# A minibinder against an ASCH domain-containing protein

Our starting design was a helical minibinder of 82 residues, which lay with its second and third helices against an ASCH domain-containing protein from Chloroflexota. All structures and outcomes here came from prediction, not measurement, and real binding may differ.

Target sequence: MELKAEVETFWQDYVDSLPPGQRKTDSYTAWYFGNNPRLANELGGLVTQGTKTATCSLLYEYEEEGESLPEAGQLSIITDYDGHPLCIIETVEVQLLPYNQVPAQFAWEEGEGDRSLEYWRQAHWNYFSPICTALGREASEDMPLVCERFRLVYRRPNK

Starting design: QTEEEEREEYERLIEFLLKKMEELVKAPNANPYFQYRLRVLRSQTGGRLDRMSLAELKKMYAKVERHLDRFEAFAKAEAEAQ

In silico complex, binder last:
Amino acid sequence: MELKAEVETFWQDYVDSLPPGQRKTDSYTAWYFGNNPRLANELGGLVTQGTKTATCSLLYEYEEEGESLPEAGQLSIITDYDGHPLCIIETVEVQLLPYNQVPAQFAWEEGEGDRSLEYWRQAHWNYFSPICTALGREASEDMPLVCERFRLVYRRPNK
Amino acid sequence: QTEEEEREEYERLIEFLLKKMEELVKAPNANPYFQYRLRVLRSQTGGRLDRMSLAELKKMYAKVERHLDRFEAFAKAEAEAQ
């Protein structure tokens, strides 16, 4: 089965699991967390476990791509690094925050490591710095982040 | 030049630029953002260029060209820092 068809089948399975007449939208995006296999698979796993309910990204990436920011109500199929669907999330809140103003509660919701703010700051500084450099920017304590909270609405049934 | 000939030219140009980007990301310790971005661009173009209209191909070409310019600027800056 082609990966595109697998993702579309996963979406249809979700739609079929809904009560009749409760489909909100026919649109979704499919993507994975991070930019490498370890992050994508680890963070995708945390979402399916219910541990991770938030994520953030550099505003600079949206500016580079000319893309609109995420909005509450948007549905995403989260995949592993190889594109196999893991779950569906719904964006519930989007907030722009400087890196140095991300609160400990948000770091906890991101679910990484020991879930501390200290862990979150080190991990995200290390993650964002190469991206800033690639975009011709400098990483800074006030670099703007697009902070999203989401809820899990579907995951692959247990076999 | 026919529209179909122009479409085929854009398809070849897009593939040429993607190949250049692939060479740039082969360096050891290459910035992982560029490897990720190239992977995304390949997923957006793989097996799909022949289904795109001319207008869509022109937009994809501009997008790929912009990313290549960023890749090349980074590679040049790293070389000069050596």

Let us look at how it sat. The binder's Tyr33, Phe34 and Phe74 covered a largely nonpolar helical patch of the target, running from Pro130 to Leu135, with the binder's Asn31 at its edge. Next door, the binder's Arg37, His67 and Arg70 met the acidic target pair Glu64 and Glu65. The binder's Tyr36 and Arg39 reached target loops carrying Tyr32, Asn35 and Tyr81, while its Arg48 lay near the like charge of target Lys4.

A script chose the substitutions, applying them at each step to the best design so far.

## 1. F34Y

We began with F34Y, in the binder's second helix, and it came out behind in the prediction. Phe34 had rested on the target's Ala134; with tyrosine, the binder could not be placed reliably. The only addition was a hydroxyl, so perhaps this nonpolar spot offered it neither room nor a partner.

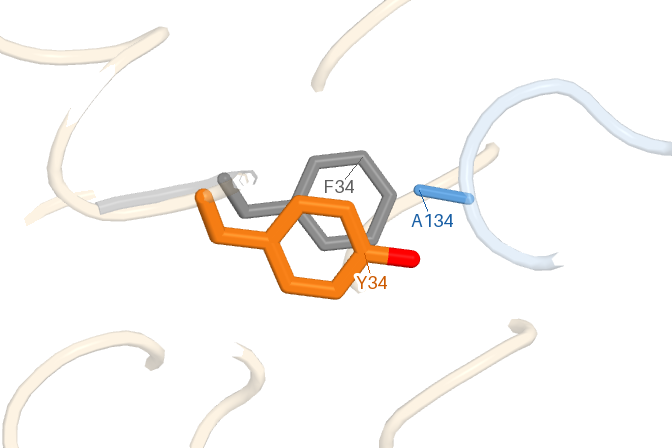
F34Y beside target Ala134, with the old side chain in gray, the new one in orange and target residues in blue. Throughout, dashed lines are the polar contacts of just the one model drawn; the text follows the consensus of the predictions, so the two can differ.

## 2. P32Q and R70Y

With P32Q and R70Y together, the modelled interface deteriorated, and the pose became uncertain. The binder's Pro32 had only grazed target Asn35. Arg70, in the third helix, had formed a salt bridge with target Glu64 and lain against Ala134 and Leu135. Losing that charge pair, or the proline's rigidity, could have been responsible.

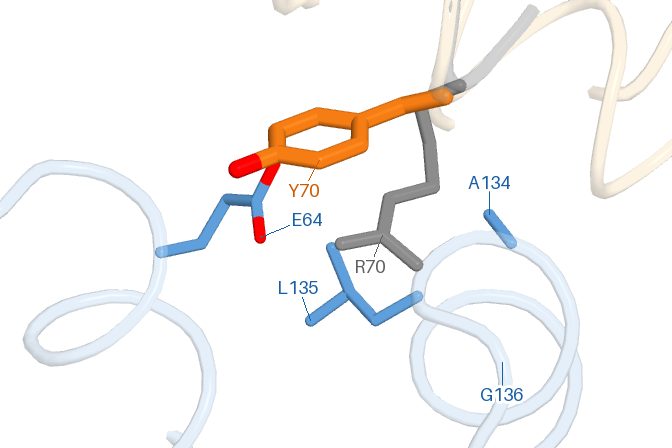
R70Y, laid onto the earlier design's pose, near target Glu64, Ala134 and Leu135.

## 3. Y36N and A77R

Next came Y36N and A77R, which came out ahead in the prediction. Asn36 kept the tyrosine's packing against target Tyr32 and Asn35 and added a hydrogen bond to Tyr32. Where Ala77 had made no lasting contact, Arg77 reached the backbone of target Thr133 and Ala134, a plausible fit because carbonyls near a helix end welcome hydrogen bond donors.

The binder's Phe74 also gained contact with Ala134, while its Arg70 lost a hydrogen bond to the Leu135 backbone. Both substitutions were carried forward, their separate contributions unknown.

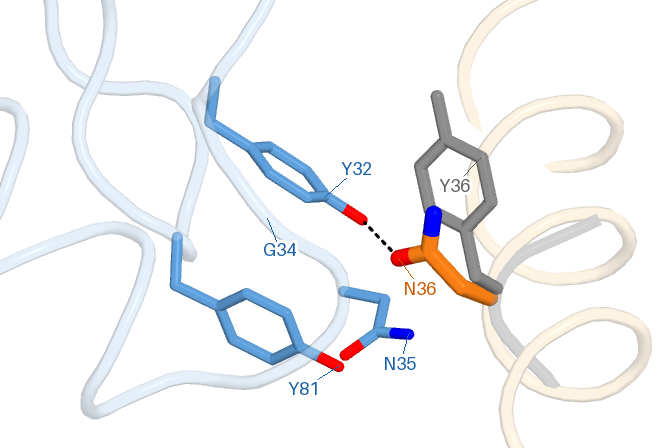
Y36N among target Tyr32, Gly34, Asn35 and Tyr81.

## 4. N31P and N36Y

Combining N31P with N36Y left the design far behind in the prediction, without a dependable pose. The binder's Asn31 had hydrogen-bonded to the backbone of target Pro130, which proline, having no donor, cannot do. Since Tyr36 had been accommodated in the starting design, the proline was the likelier cause, though reverting position 36 may have added to the loss.

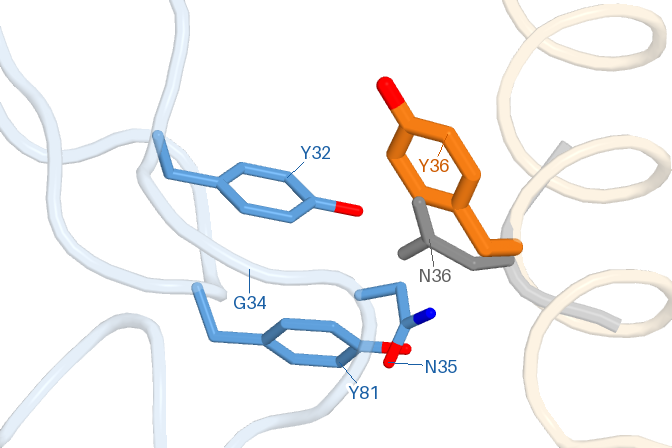
N36Y near target Tyr32, Asn35 and Tyr81.

## 5. F34L and R66A

The modelled interface deteriorated sharply with F34L and R66A, and no clear placement emerged. Leucine removed the flat ring that had lain on target Ala134. Alanine, in the third helix, could not supply the hydrogen bond that Arg66 had been making to the backbone of target Glu65. Either loss might have mattered.

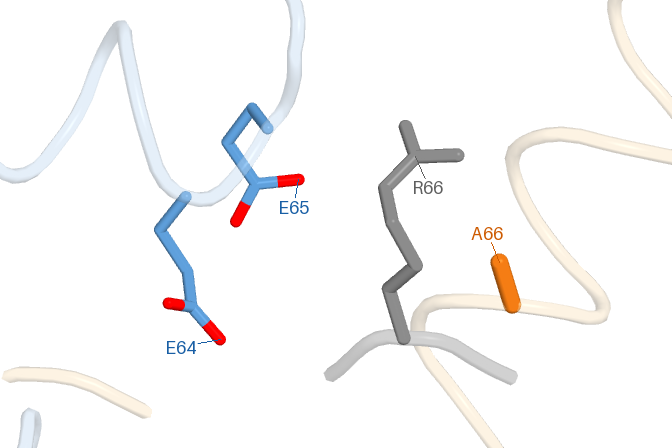
R66A beside target Glu64 and Glu65.

## 6. N36H and R70E

N36H paired with R70E also fell far behind in the prediction, leaving the binder's position unresolved. Histidine put a ring where the small amide had bonded to target Tyr32. The more obvious suspect was the binder's Glu70, which replaced the positive partner of target Glu64 with a charge expected to repel it.

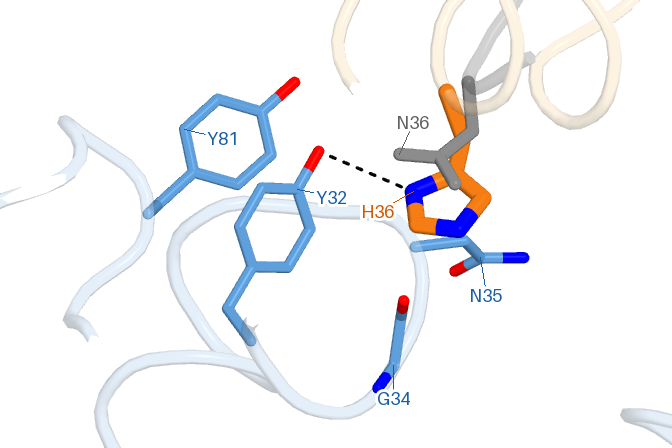
N36H near target Tyr32, Asn35 and Tyr81.

## 7. Y33K and R77E

When Y33K and R77E were introduced, the modelled interface deteriorated severely and lost its defined pose. The binder's Tyr33 had spanned target Glu61, Ile131, Ala134 and Leu135, a mostly nonpolar surface that would suit a charged lysine poorly. Glu77, meanwhile, could not donate the arginine's hydrogen bonds to the target backbone.

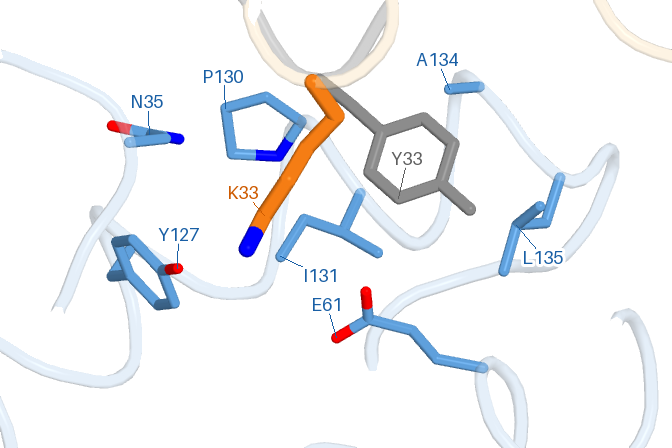
Y33K, laid onto the earlier design's pose, near target Glu61, Ile131, Ala134 and Leu135.

## 8. P32M and R66I

The variant carrying P32M and R66I came out behind in the prediction. Met32 did settle against target Asn35, which the proline had only brushed. But Ile66 gave up the hydrogen bond to the target's Glu65 backbone and scarcely reached Glu64, and the binder's Asn36 stopped packing against target Tyr32. The new contact apparently did not repay those losses.

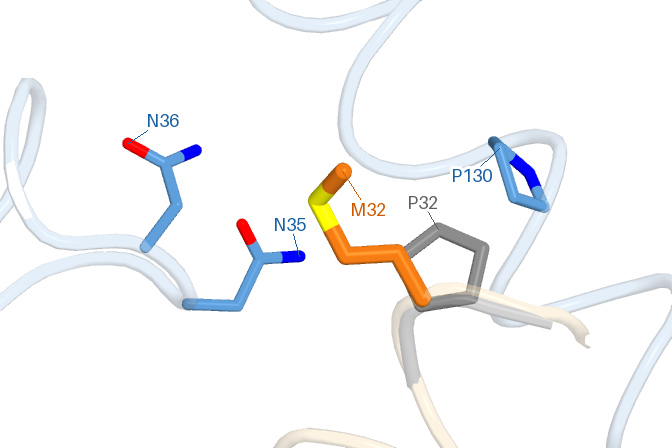
P32M near target Asn35, Asn36 and Pro130.

## 9. R39W and R66Y

R39W and R66Y brought in two aromatic rings, and the design came out far behind, with no trustworthy pose in the prediction. The binder's Arg39 had packed against target Tyr81, bonded to its backbone and paired with Asp82. Tryptophan may have been too bulky there, but Arg66 and its hydrogen bond were removed as well.

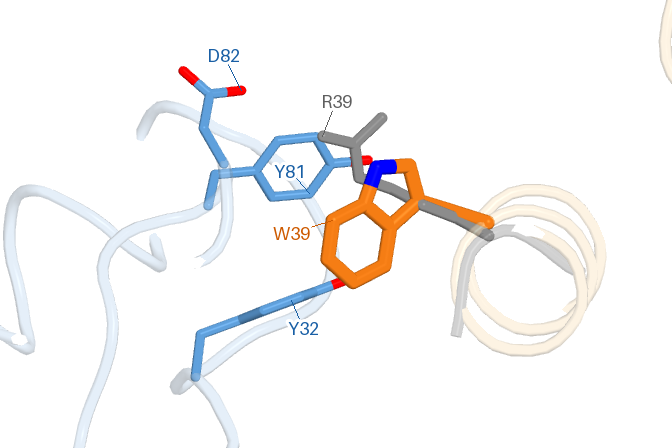
R39W beside target Tyr32, Tyr81 and Asp82.

## 10. N36D and F74L

With N36D and F74L, the design came out about level in the prediction. Aspartate, shaped much like asparagine, kept the same contacts with target Tyr32 and Asn35. Leu74 still touched target Thr133 but no longer Ala134, and the binder's Arg77 lost its bond to the Ala134 backbone. Both substitutions seemed tolerable, but neither was kept.

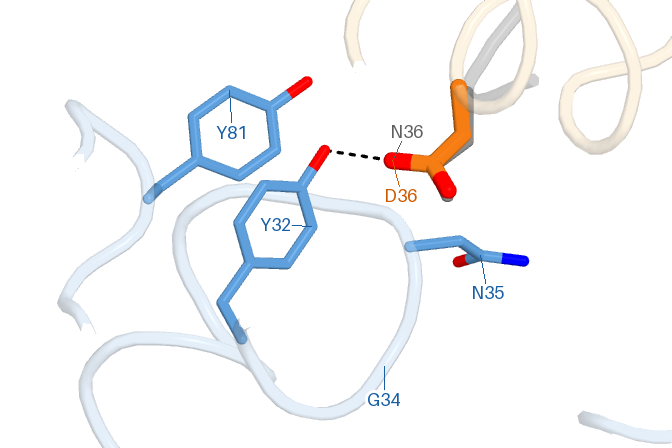
N36D among target Tyr32, Gly34, Asn35 and Tyr81.

## 11. N31V and R70Y

The modelled interface deteriorated under N31V and R70Y. Val31 lost the asparagine's hold on target Pro130. Tyr70 looked well engaged, hydrogen-bonding to target Glu64 and packing against it and Leu135, but it could not form the salt bridge. The binder's Tyr33 also traded packing for a hydrogen bond at target Glu61, and its Phe74 left Thr133. Notice that a well-connected new residue did not ensure a better design.

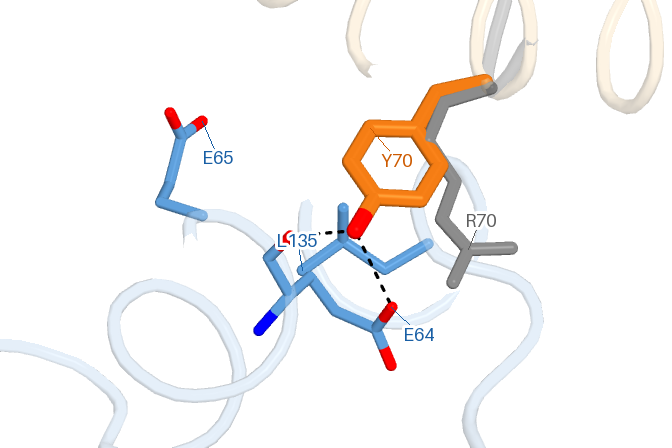
R70Y beside target Glu64, Glu65 and Leu135.

## 12. R48K and H67R

R48K with H67R came out behind in the prediction. In the binder's loop, Lys48 no longer touched the like-charged target Lys4. In the third helix, Arg67 turned the histidine's hydrogen bond with target Glu65 into a salt bridge. Both changes looked favorable on paper, so the contacts did not explain this result.

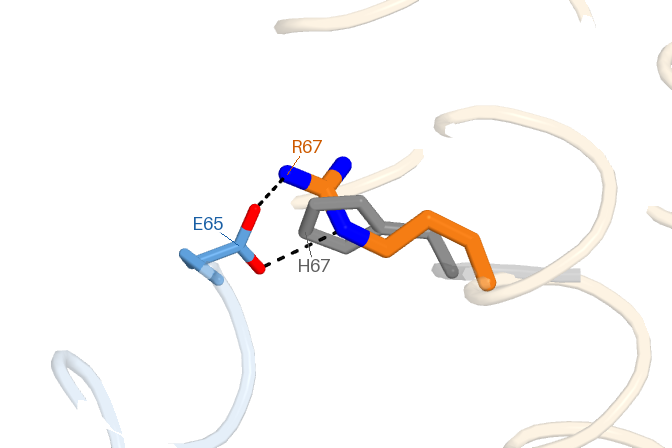
H67R next to target Glu65.

## 13. A30P and R48Q

The modelled interface improved with A30P and R48Q, both in binder loops. Neutral Gln48 removed the positive charge near target Lys4, and the binder's Arg51 gained a salt bridge with target Glu2. Position 30 made no stable contact before or after, though proline may have stiffened the loop leading into the second helix. Relief of repulsion, added rigidity or both could have helped, and the pair was carried forward.

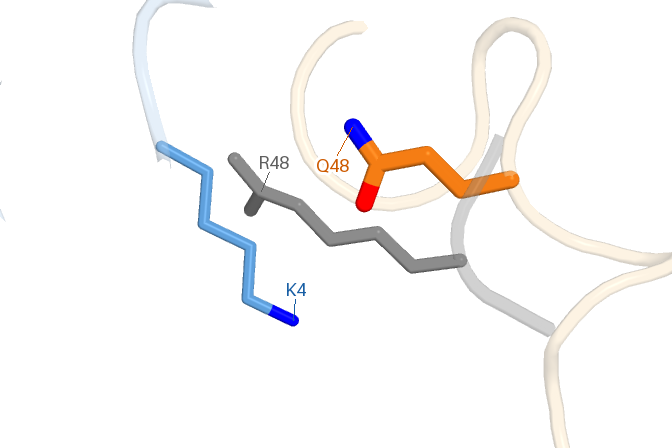
R48Q near target Lys4.

## 14. R39H

On its own, R39H came out ahead in the prediction and joined the best design so far. His39 kept the packing and backbone hydrogen bond at target Tyr81 and also lay against target Tyr32, as the binder's Val40 now did.

The gain came despite losing the hydrogen bond to the Tyr81 side chain, the salt bridge to Asp82, and another between the binder's Arg37 and target Glu65. A compact polar ring seemed to suit these tyrosines better than a long charged chain or, judging tentatively from step 9, a large ring.

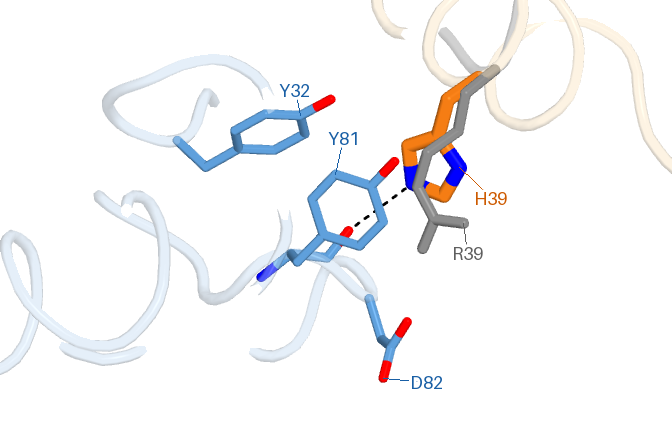
R39H beside target Tyr32, Tyr81 and Asp82.

## 15. N31L and R37H

Following N31L and R37H, the modelled interface deteriorated. Leu31 packed against target Thr133 and Ala134 but gave up the hydrogen bond to Pro130, with which the binder's Pro32 also lost contact. Position 37 stayed marginal, skimming target Glu61 instead of Glu65, and the binder's Arg70 gained a salt bridge to Glu65. As in steps 4 and 11, losing the asparagine's bond was a plausible cause.

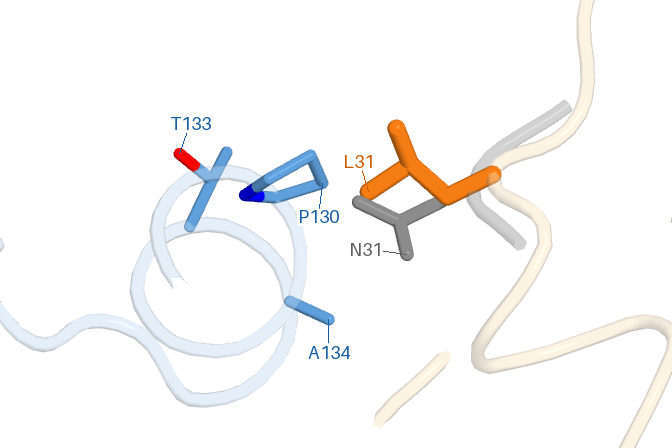
N31L near target Pro130, Thr133 and Ala134.

## 16. Y33K and R37N

Y33K returned alongside R37N, and the design landed far behind in the prediction, with no settled pose. The binder's Arg37 had hardly been touching target Glu65, whereas Tyr33 had covered the nonpolar patch. Together with step 7, this pointed toward the lost aromatic ring, although Y33K was never tried alone.

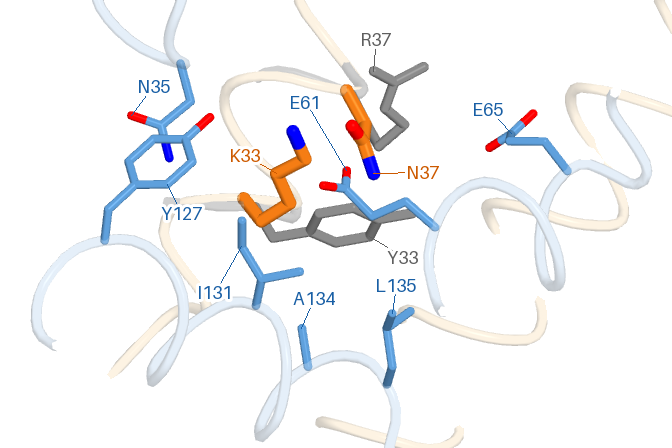
Y33K and R37N, laid onto the earlier design's pose, near target Glu61, Glu65, Ile131, Ala134 and Leu135.

## 17. N36E and Q48V

With N36E and Q48V, the modelled interface deteriorated greatly. Glu36 retained the contacts with target Tyr32 and Asn35, and Val48 lost only a faint touch on target Lys4. The binder's Val40 did come away from Tyr32, perhaps displaced by the longer glutamate; charge alone seemed unlikely, since aspartate had been tolerated. These modest changes did not account for so large a drop.

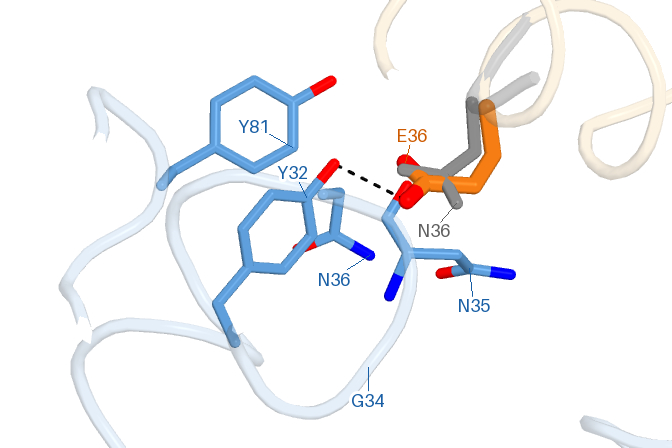
N36E among target Tyr32, Asn35, Asn36 and Tyr81.

## 18. P32L and F34M

P32L and F34M together came out behind in the prediction. Leu32 abandoned the proline's packing against target Pro130 and only just reached Asn35. Met34 still rested on target Ala134. Each replaced a ring with a more flexible chain, which may have left the start of the second helix less well fitted.

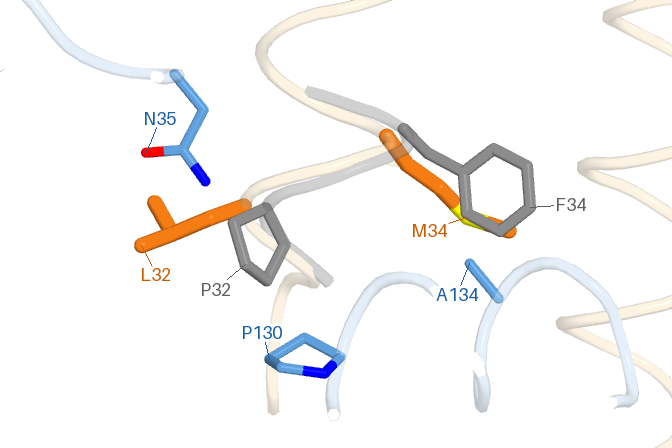
P32L and F34M near target Asn35, Pro130 and Ala134.

## What the predictions favored

The best design overall came from step 14 and carried A30P, Y36N, R39H, R48Q and A77R. It came out far ahead of the starting design, with a confidently predicted interface.

Final design: QTEEEEREEYERLIEFLLKKMEELVKAPNPNPYFQNRLHVLRSQTGGQLDRMSLAELKKMYAKVERHLDRFEAFAKREAEAQ

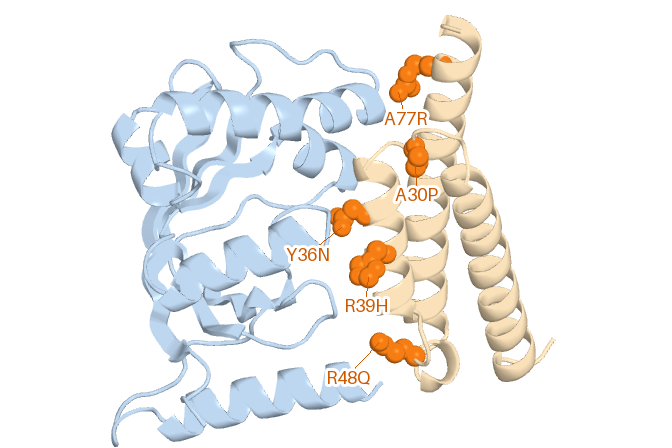
The whole final complex, with the target in pale blue, the binder in pale orange and side chains that differ from the start as orange spheres.

So what did this target want? Most substitutions came in pairs, so these preferences remain inferences. On the target patch from Pro130 to Leu135, the predictions favored aromatic packing from the binder's Tyr33 and an unhydroxylated Phe34, with phenylalanine or leucine at 74. At the edges they favored donors to the target backbone, namely the binder's Asn31 and Arg77, along with a rigid Pro32.

Against the target's Tyr32, Asn35 and Tyr81, compact polar side chains fared best: asparagine or aspartate at binder position 36 and histidine at 39, supported by Val40. Facing target Glu64 and Glu65, the predictions favored keeping the binder's Arg66, His67 and Arg70. Near target Lys4 they favored a neutral Gln48, which arrived together with the binder's Pro30.

The things to avoid, by these predictions, were lysine at binder position 33, glutamate at 36, 70 or 77, tryptophan at 39, and nonpolar replacements for the hydrogen bond donors at 31 and 66.